Shaping a nanobody against an archaeal helix-turn-helix protein

A phenylalanine sits near the end of a helix, offering its flat, oily ring to a binding partner. Beside it lie a second phenylalanine and an arginine. This is our site, and our target is a helix-turn-helix type 11 domain-containing protein from Archaea, possibly just one domain of it. Nothing here is made or tested at the bench; the structures and the effects on binding are all predictions.

Here is the target: MKYLSGLEIKKRILKALKEEKEISLRRLETKLNIGYNSIKRHCQELEFFRIVNIIKHNKNARNGRPYTSIELTNYGKDLAKNS

And here is the starting nanobody: QVQLQESGGGLVQAGGSLRLSCAASGNTFLINVIGWYRQAPGKEREFVAAIRRDGITLYADSVKGRFTISRDNAKNTVYLQMNSLKPEDTAVYYCASGFPLYWGQGTQVTVSS

A model of the two together, with the target as the first chain:
Amino acid sequence: MKYLSGLEIKKRILKALKEEKEISLRRLETKLNIGYNSIKRHCQELEFFRIVNIIKHNKNARNGRPYTSIELTNYGKDLAKNS
Amino acid sequence: QVQLQESGGGLVQAGGSLRLSCAASGNTFLINVIGWYRQAPGKEREFVAAIRRDGITLYADSVKGRFTISRDNAKNTVYLQMNSLKPEDTAVYYCASGFPLYWGQGTQVTVSS
Repeated sequence: MKYLSGLEIKKRILKALKEEKEISLRRLETKLNIGYNSIKRHCQELEFFRIVNIIKHNKNARNGRPYTSIELTNYGKDLAKNS
Repeated sequence: QVQLQESGGGLVQAGGSLRLSCAASGNTFLINVIGWYRQAPGKEREFVAAIRRDGITLYADSVKGRFTISRDNAKNTVYLQMNSLKPEDTAVYYCASGFPLYWGQGTQVTVSS
């Protein structure tokens, strides 16, 4: 079984945000093949370090249910550009 | 650039306390948020706690109620007060900043049963 470190998971989340301006946690789960609660925990850490904003949406256009997504902050964009 | 230096580790009996310090210097933007991580032998480095310059904190569930993170902005020093220590808290403790791109050298904490 391959085990990804928490730092590697965060790097992959940020790589996904370079490709997509805003991405849902469900899409991150699928894209990275990492459990939802793990994705959520890492995103909360990234938000605390001011790298991402966590955005809660009232309705998904597809199914009408609430969902959560993330996007890079301006600080996160600058940090990603230089890394 | 950022430099981070941990101190305060050592050997302590279960139930005891230790206070770790992290002296930070360099780019003030990058040291605005400083966190503590730990790595036990054979395990991945894991998040412990973090603090922003404005004093807001975040804790891992495993340490809530036992550990307290604080900072002295005038000294650019972050502290981790560790109470009610358990053998499973045994690890090398690192302070980190900048997503975390910058790491200290680490300080060993050993909790004996």

We number each chain sequentially, without an antibody numbering scheme. That phenylalanine is the target's F48, and the binder's CDR2 loop gathers around it. CDR1 meets the target's F49, R50 and Y75, while CDR3 reaches a hydrophobic patch around the target's L14, I51 and L79. Mutations are always in the binder, and each trial is made on, and compared with, the best design so far, which we call the template.

Trial 1 pairs L58Y in CDR2 with G98Y in CDR3. The leucine rests on the target's F48, and the glycine just grazes Y75 and L79. Predicted affinity falls. No reliable pose emerges, so crowding by either new ring is only a guess.

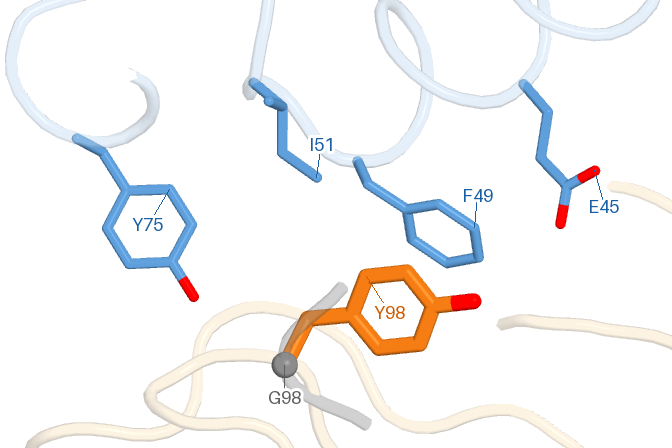
G98Y near the target's F49, I51 and Y75, with the old side chain gray, the new one orange and target residues blue, as in all the close-ups. Only one of the repeated predictions is pictured each time, with dashes for its possible hydrogen bonds; some don't hold up in repeat predictions, and the text doesn't count them.

Trial 2 makes A50M and T57S in CDR2, where the alanine lies against the target's F48 and F49 and the threonine brushes F48. The pair is expected to hurt. The binder's placement becomes uncertain; perhaps methionine needs more room than the rings allow.

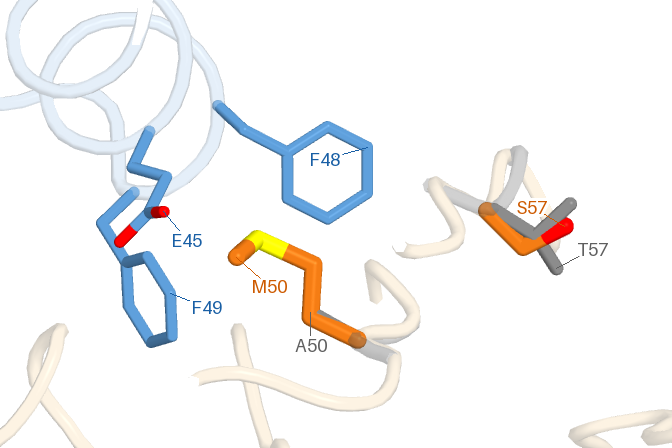
A50M and T57S, laid onto the earlier pose, beside the target's E45, F48 and F49.

In trial 3 we have F29L in CDR1 and I51L in CDR2. The phenylalanine leans on the target's Y75, and the isoleucine hardly reaches F48. Computed binding goes down sharply. Both swaps stay hydrophobic, yet there is no trustworthy pose to explain the loss.

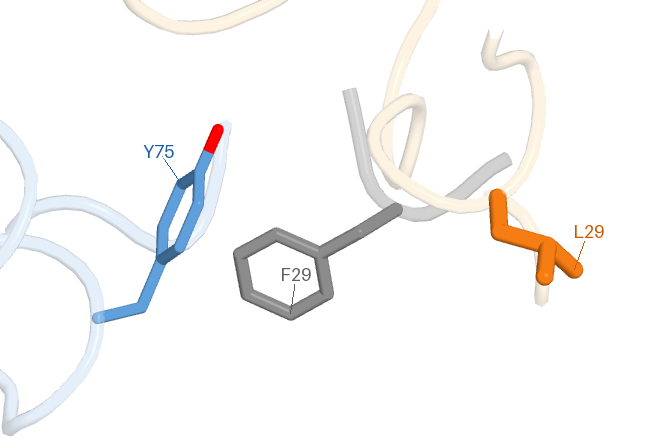
F29L, laid onto the earlier pose, beside the target's Y75.

Trial 4 brings G35E in CDR1 and I56L in CDR2, at residues that skim the target's F49 and F48, respectively. This is predicted to diminish binding. The pose is again unsettled, though a charge beside an oily ring could plausibly be costly.

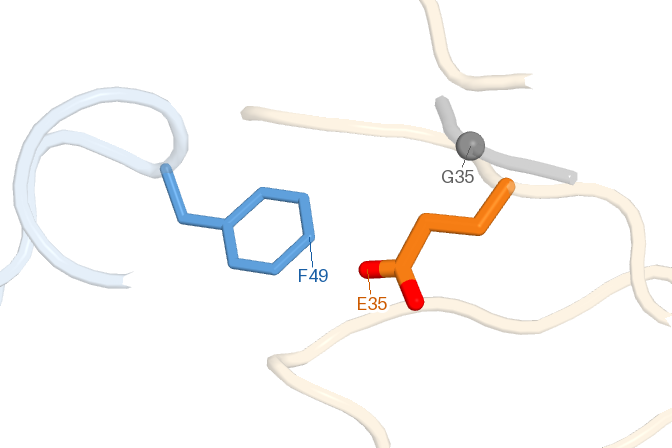
G35E next to the target's F49.

Trial 5 combines I56E with F99Y. The isoleucine skims the target's F48, while the phenylalanine, in CDR3, nestles among K10, K11, L14, L46, I51 and L79. Predicted affinity rises, and this becomes the template. The glutamate now lies against F48, presumably through its carbon stem, and the tyrosine shifts toward L7 and F49. The binder's R52 gains a hydrogen bond to the backbone of the target's E47, though the binder's D54 loses its salt bridge to R50. We cannot divide the credit.

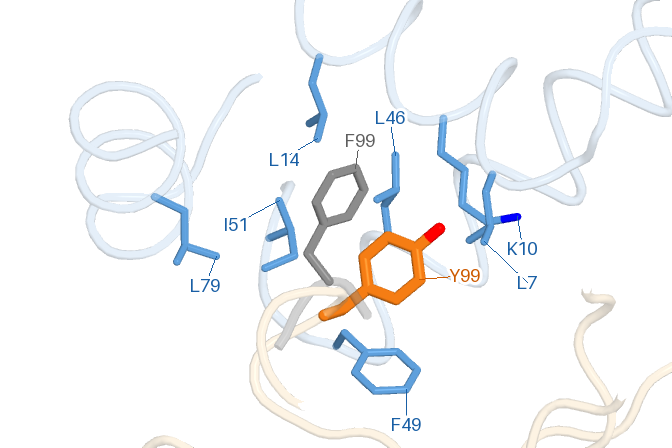
F99Y among the target's L7, K10, L14, L46, F49, I51 and L79.

Trial 6 tries R52N in CDR2 with Y99F. The arginine hydrogen-bonds to the backbone of the target's E47 and F48 and forms a salt bridge with E47; the tyrosine sits by L7, L46 and F49. Predicted affinity falls steeply, with no dependable pose. Since phenylalanine already holds a pose in the starting design, suspicion rests on the short, neutral asparagine.

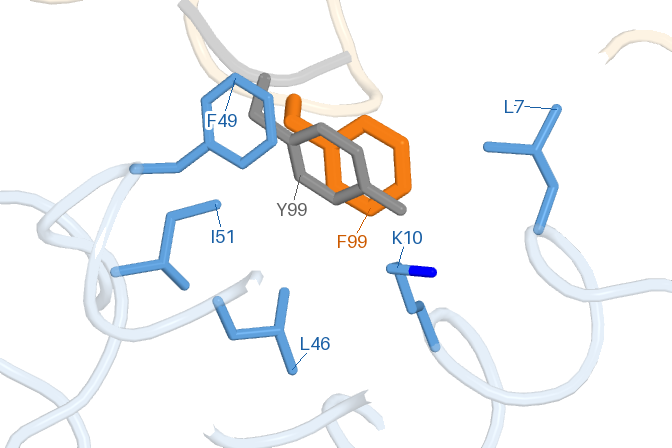
Y99F with the target's L7, K10, L46, F49 and I51.

For trial 7, take L58E and, in CDR3, L101Y. The first leucine contacts the target's E45 and F48, the second L79. Together they are expected to hurt badly. The tyrosine spreads over L14, L79 and S83, but the glutamate keeps only F48, and the binder's R52 loses its backbone bond to E47. Repulsion between the new glutamate and the target's E45 may contribute.

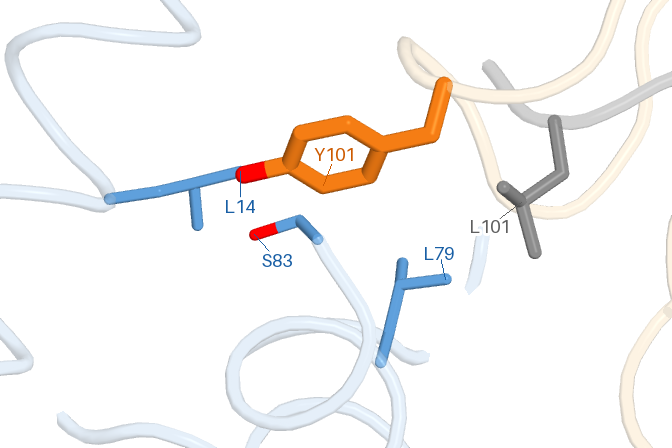
L101Y beside the target's L14, L79 and S83.

Trial 8 is A50M alone, at the alanine against the target's F48 and F49. Computed binding goes down a long way. Methionine touches the same rings, but the binder's L30 comes off Y75, and its R52 loses the backbone bond to E47. The extra bulk probably nudges the binder out of its seat.

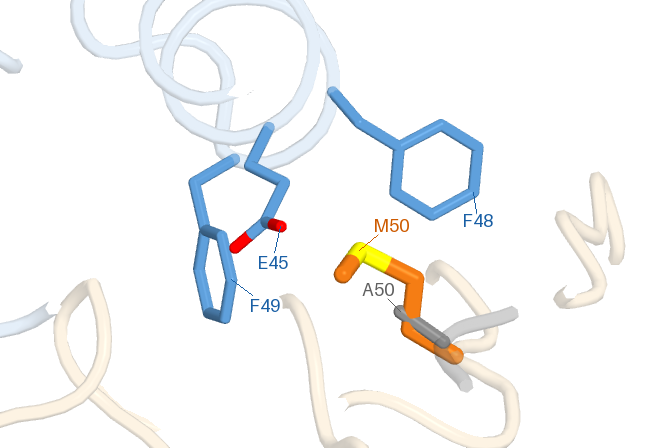
A50M against the target's E45, F48 and F49.

Trial 9 is Y99L, replacing the tyrosine that touches the target's L7, K10, L46, F49 and I51. It is predicted to boost binding, and we carry it forward. Leucine settles among L14, I51 and L79, while the binder's framework R45 comes to rest on L7. A compact, branched side chain seems to suit this aliphatic patch.

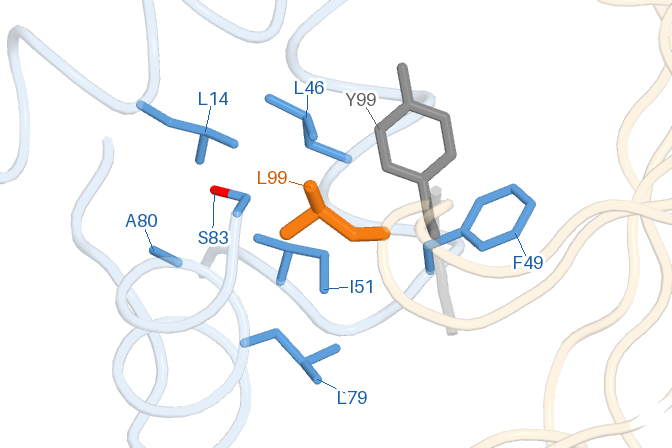
Y99L amid the target's L14, I51, L79 and neighbors.

Trial 10, L99F, changes that leucine among the target's L14, I51 and L79. Predicted affinity falls. The ring reaches K10, K11 and L46 but gives up L79, and the binder's R45 and L58 leave the target's L7 and E45. Its wider reach apparently costs fit elsewhere.

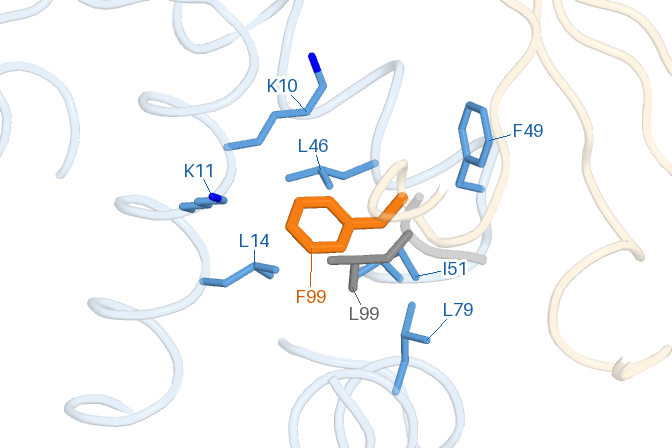
L99F with the target's K10, K11, L14, L46, I51 and L79.

Trial 11 introduces D54S in CDR2 and G98S. The aspartate now barely meets the target's R50, and the glycine grazes F49, Y75 and L79. Computed binding goes down. The binder's S98 hydrogen-bonds to Y75 and touches L79, but S54 finds no lasting partner, and contacts with the target's S5, L7 and E45 are lost. Those losses may outweigh the new bond.

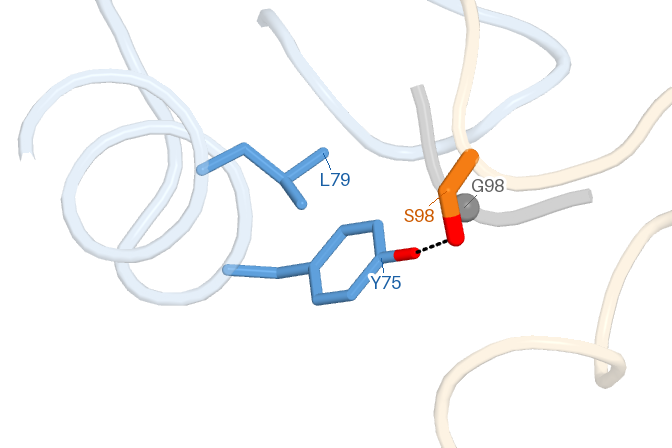
G98S beside the target's Y75 and L79.

Trial 12 joins I34M in CDR1 to L99T. The isoleucine brushes the target's F49, and the leucine fills the L14, I51 and L79 patch. This is predicted to diminish binding greatly. Methionine makes no stable contact with the target, and threonine only skims F49 and I51, likely being too short and polar for the patch.

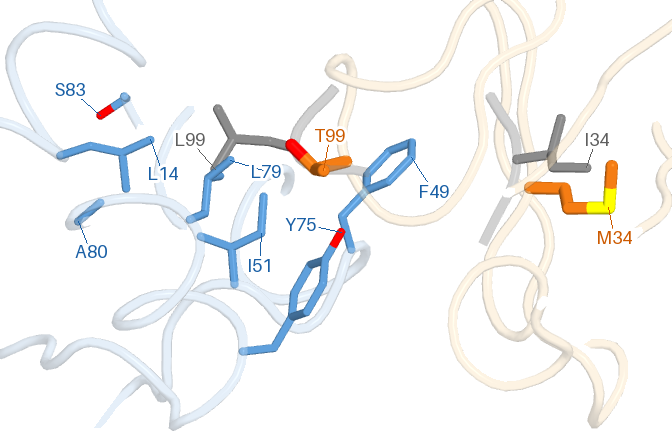
L99T and I34M with the target's L14, F49, I51, Y75 and L79.

In trial 13 the mutations are N32E in CDR1 and L101T. The asparagine hydrogen-bonds to the target's R50, and the leucine now rests on S83. The pair is expected to help, and it becomes the template. Glutamate forms a salt bridge with R50, threonine draws back from S83, and the binder's P100 gains contact with L7. Charge pairing is an appealing explanation, but neither mutation is tried alone.

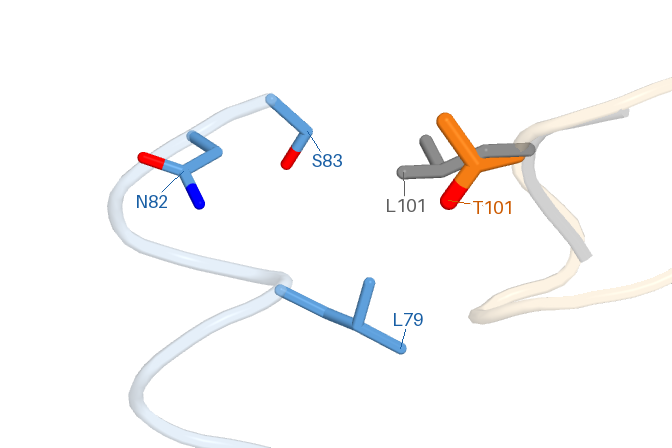
L101T near the target's L79, N82 and S83.

Trial 14 applies L58V and G98R. The leucine spans the target's E45 and F48, while the glycine lies lightly against F49, I51, Y75 and L79. Predicted affinity falls sharply. The shorter valine keeps only F48, and the arginine lies on Y75 and L79, seemingly displacing the binder's L30 from Y75 and L99 from I51.

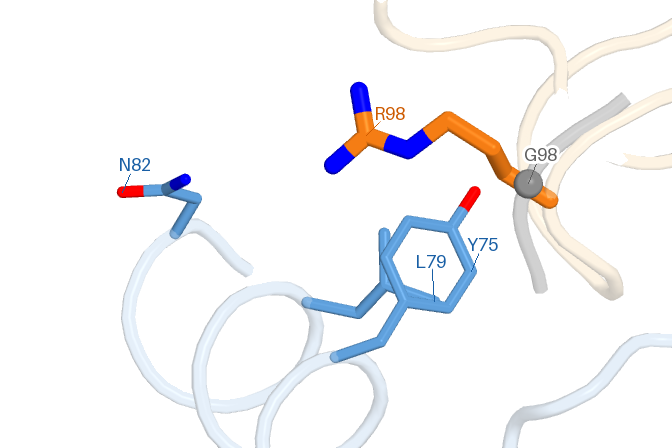
G98R with the target's Y75, L79 and N82.

Trial 15 couples G98R, at the glycine near the target's Y75, with L99Y, at the leucine among L14, I51 and L79. Computed binding goes down. Both new residues make backbone hydrogen bonds to Y75, but the tyrosine moves over to L7 and F49. Leaving the leucine's patch may cost more than those bonds return.

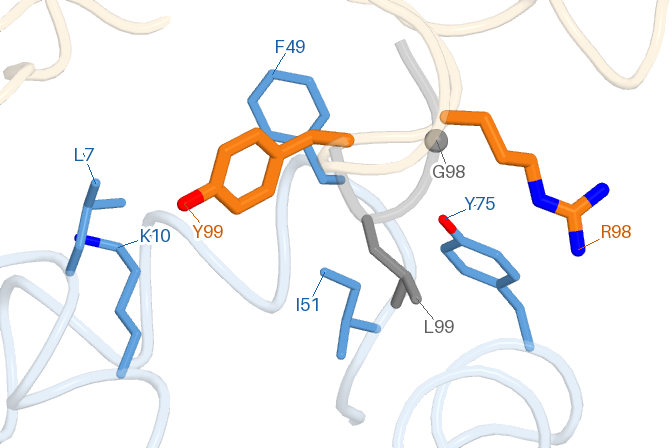
L99Y and G98R, with the old binder laid onto the new pose, near the target's L7, K10, F49, I51 and Y75.

Trial 16 isolates L99Y, again at the leucine touching the target's L14, I51 and L79. It is expected to hurt. Tyrosine keeps the same partners, so the contacts offer no explanation, although the result agrees with trial 9.

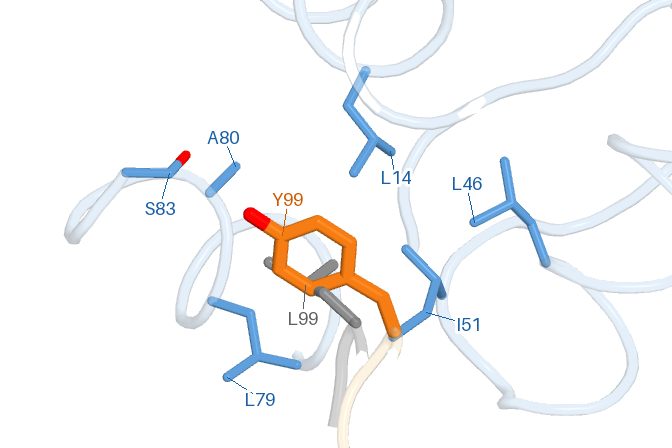
L99Y among the target's L14, L46, I51 and L79.

Trial 17 puts V33I, in CDR1, with G98R. The valine sits on the target's F48 and F49, and the glycine grazes Y75 and its neighbors. The combination is predicted to diminish binding substantially. Isoleucine extends to R50 and arginine leans on Y75, but the binder's L30 and E56 leave Y75 and F48. Added bulk may be unseating them.

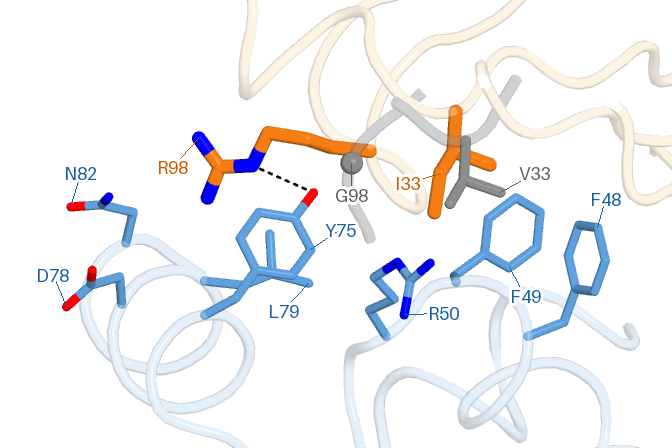
V33I and G98R with the target's F48, F49, R50, Y75 and L79.

Trial 18 makes V33I and L58V. Both old residues touch the target's F48, the valine also meeting F49 and the leucine E45. Computed binding goes down steeply. No convincing pose remains, so we can only suspect a disturbed fit around F48.

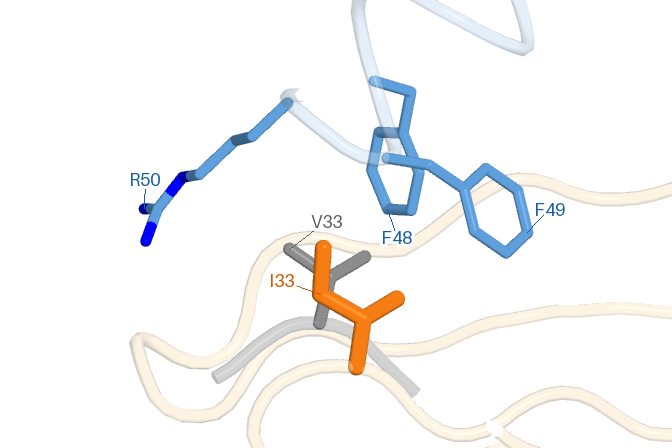
V33I beside the target's F48, F49 and R50.

Trial 19 is G98R by itself, at the glycine skimming the target's F49, I51, Y75 and L79. Predicted affinity falls heavily. The arginine hardly engages the target, while the binder's R45, E56 and L58 lose L7, F48 and E45, respectively. Glycine's small size or backbone flexibility probably lets CDR3 sit properly.

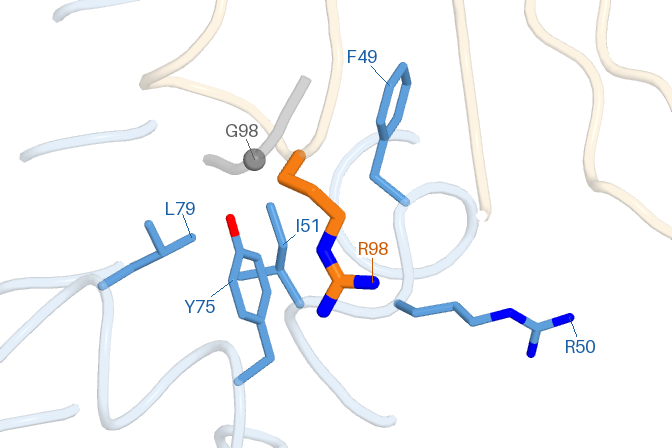
G98R near the target's F49, R50, I51, Y75 and L79.

The best design overall is therefore the template from trial 13: QVQLQESGGGLVQAGGSLRLSCAASGNTFLIEVIGWYRQAPGKEREFVAAIRRDGETLYADSVKGRFTISRDNAKNTVYLQMNSLKPEDTAVYYCASGLPTYWGQGTQVTVSS

It differs from the start by N32E, I56E, F99L and L101T. Its predicted binding is far better, though the modelled interface carries only moderate confidence.

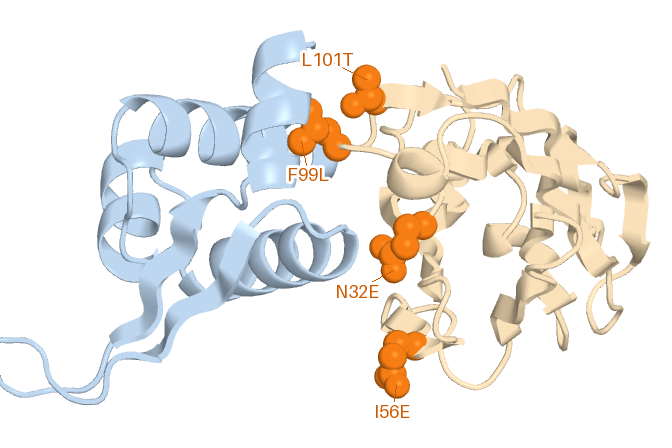
The final complex, with the target pale blue, the binder pale orange and the side chains that differ from the start as orange spheres.

So what does this target want? The predictions favor a close, uncrowded fit around its F48 and F49, supplied by the binder's V33, small A50, E56 and L58, with framework Y37 on F49. They favor the binder's long R52 bonding to the target backbone at E47 and F48, and probably an acidic residue at binder position 32 facing the target's R50. For the target's L14, I51 and L79 patch, they prefer leucine at binder position 99 to either aromatic ring, with glycine before it. Around the rim, the binder's L30 covers the target's Y75 and L79, and its R45, P100 and W103 gather on L7.

What the predictions most clearly discourage is methionine at binder position 50 and arginine at 98. With less certainty, since these mutations come in pairs, they also argue against enlarging V33, shortening R52, replacing L58 or putting a small polar residue at 99. And they favor keeping the whole interface seated over adding a hydrogen bond that loosens it elsewhere.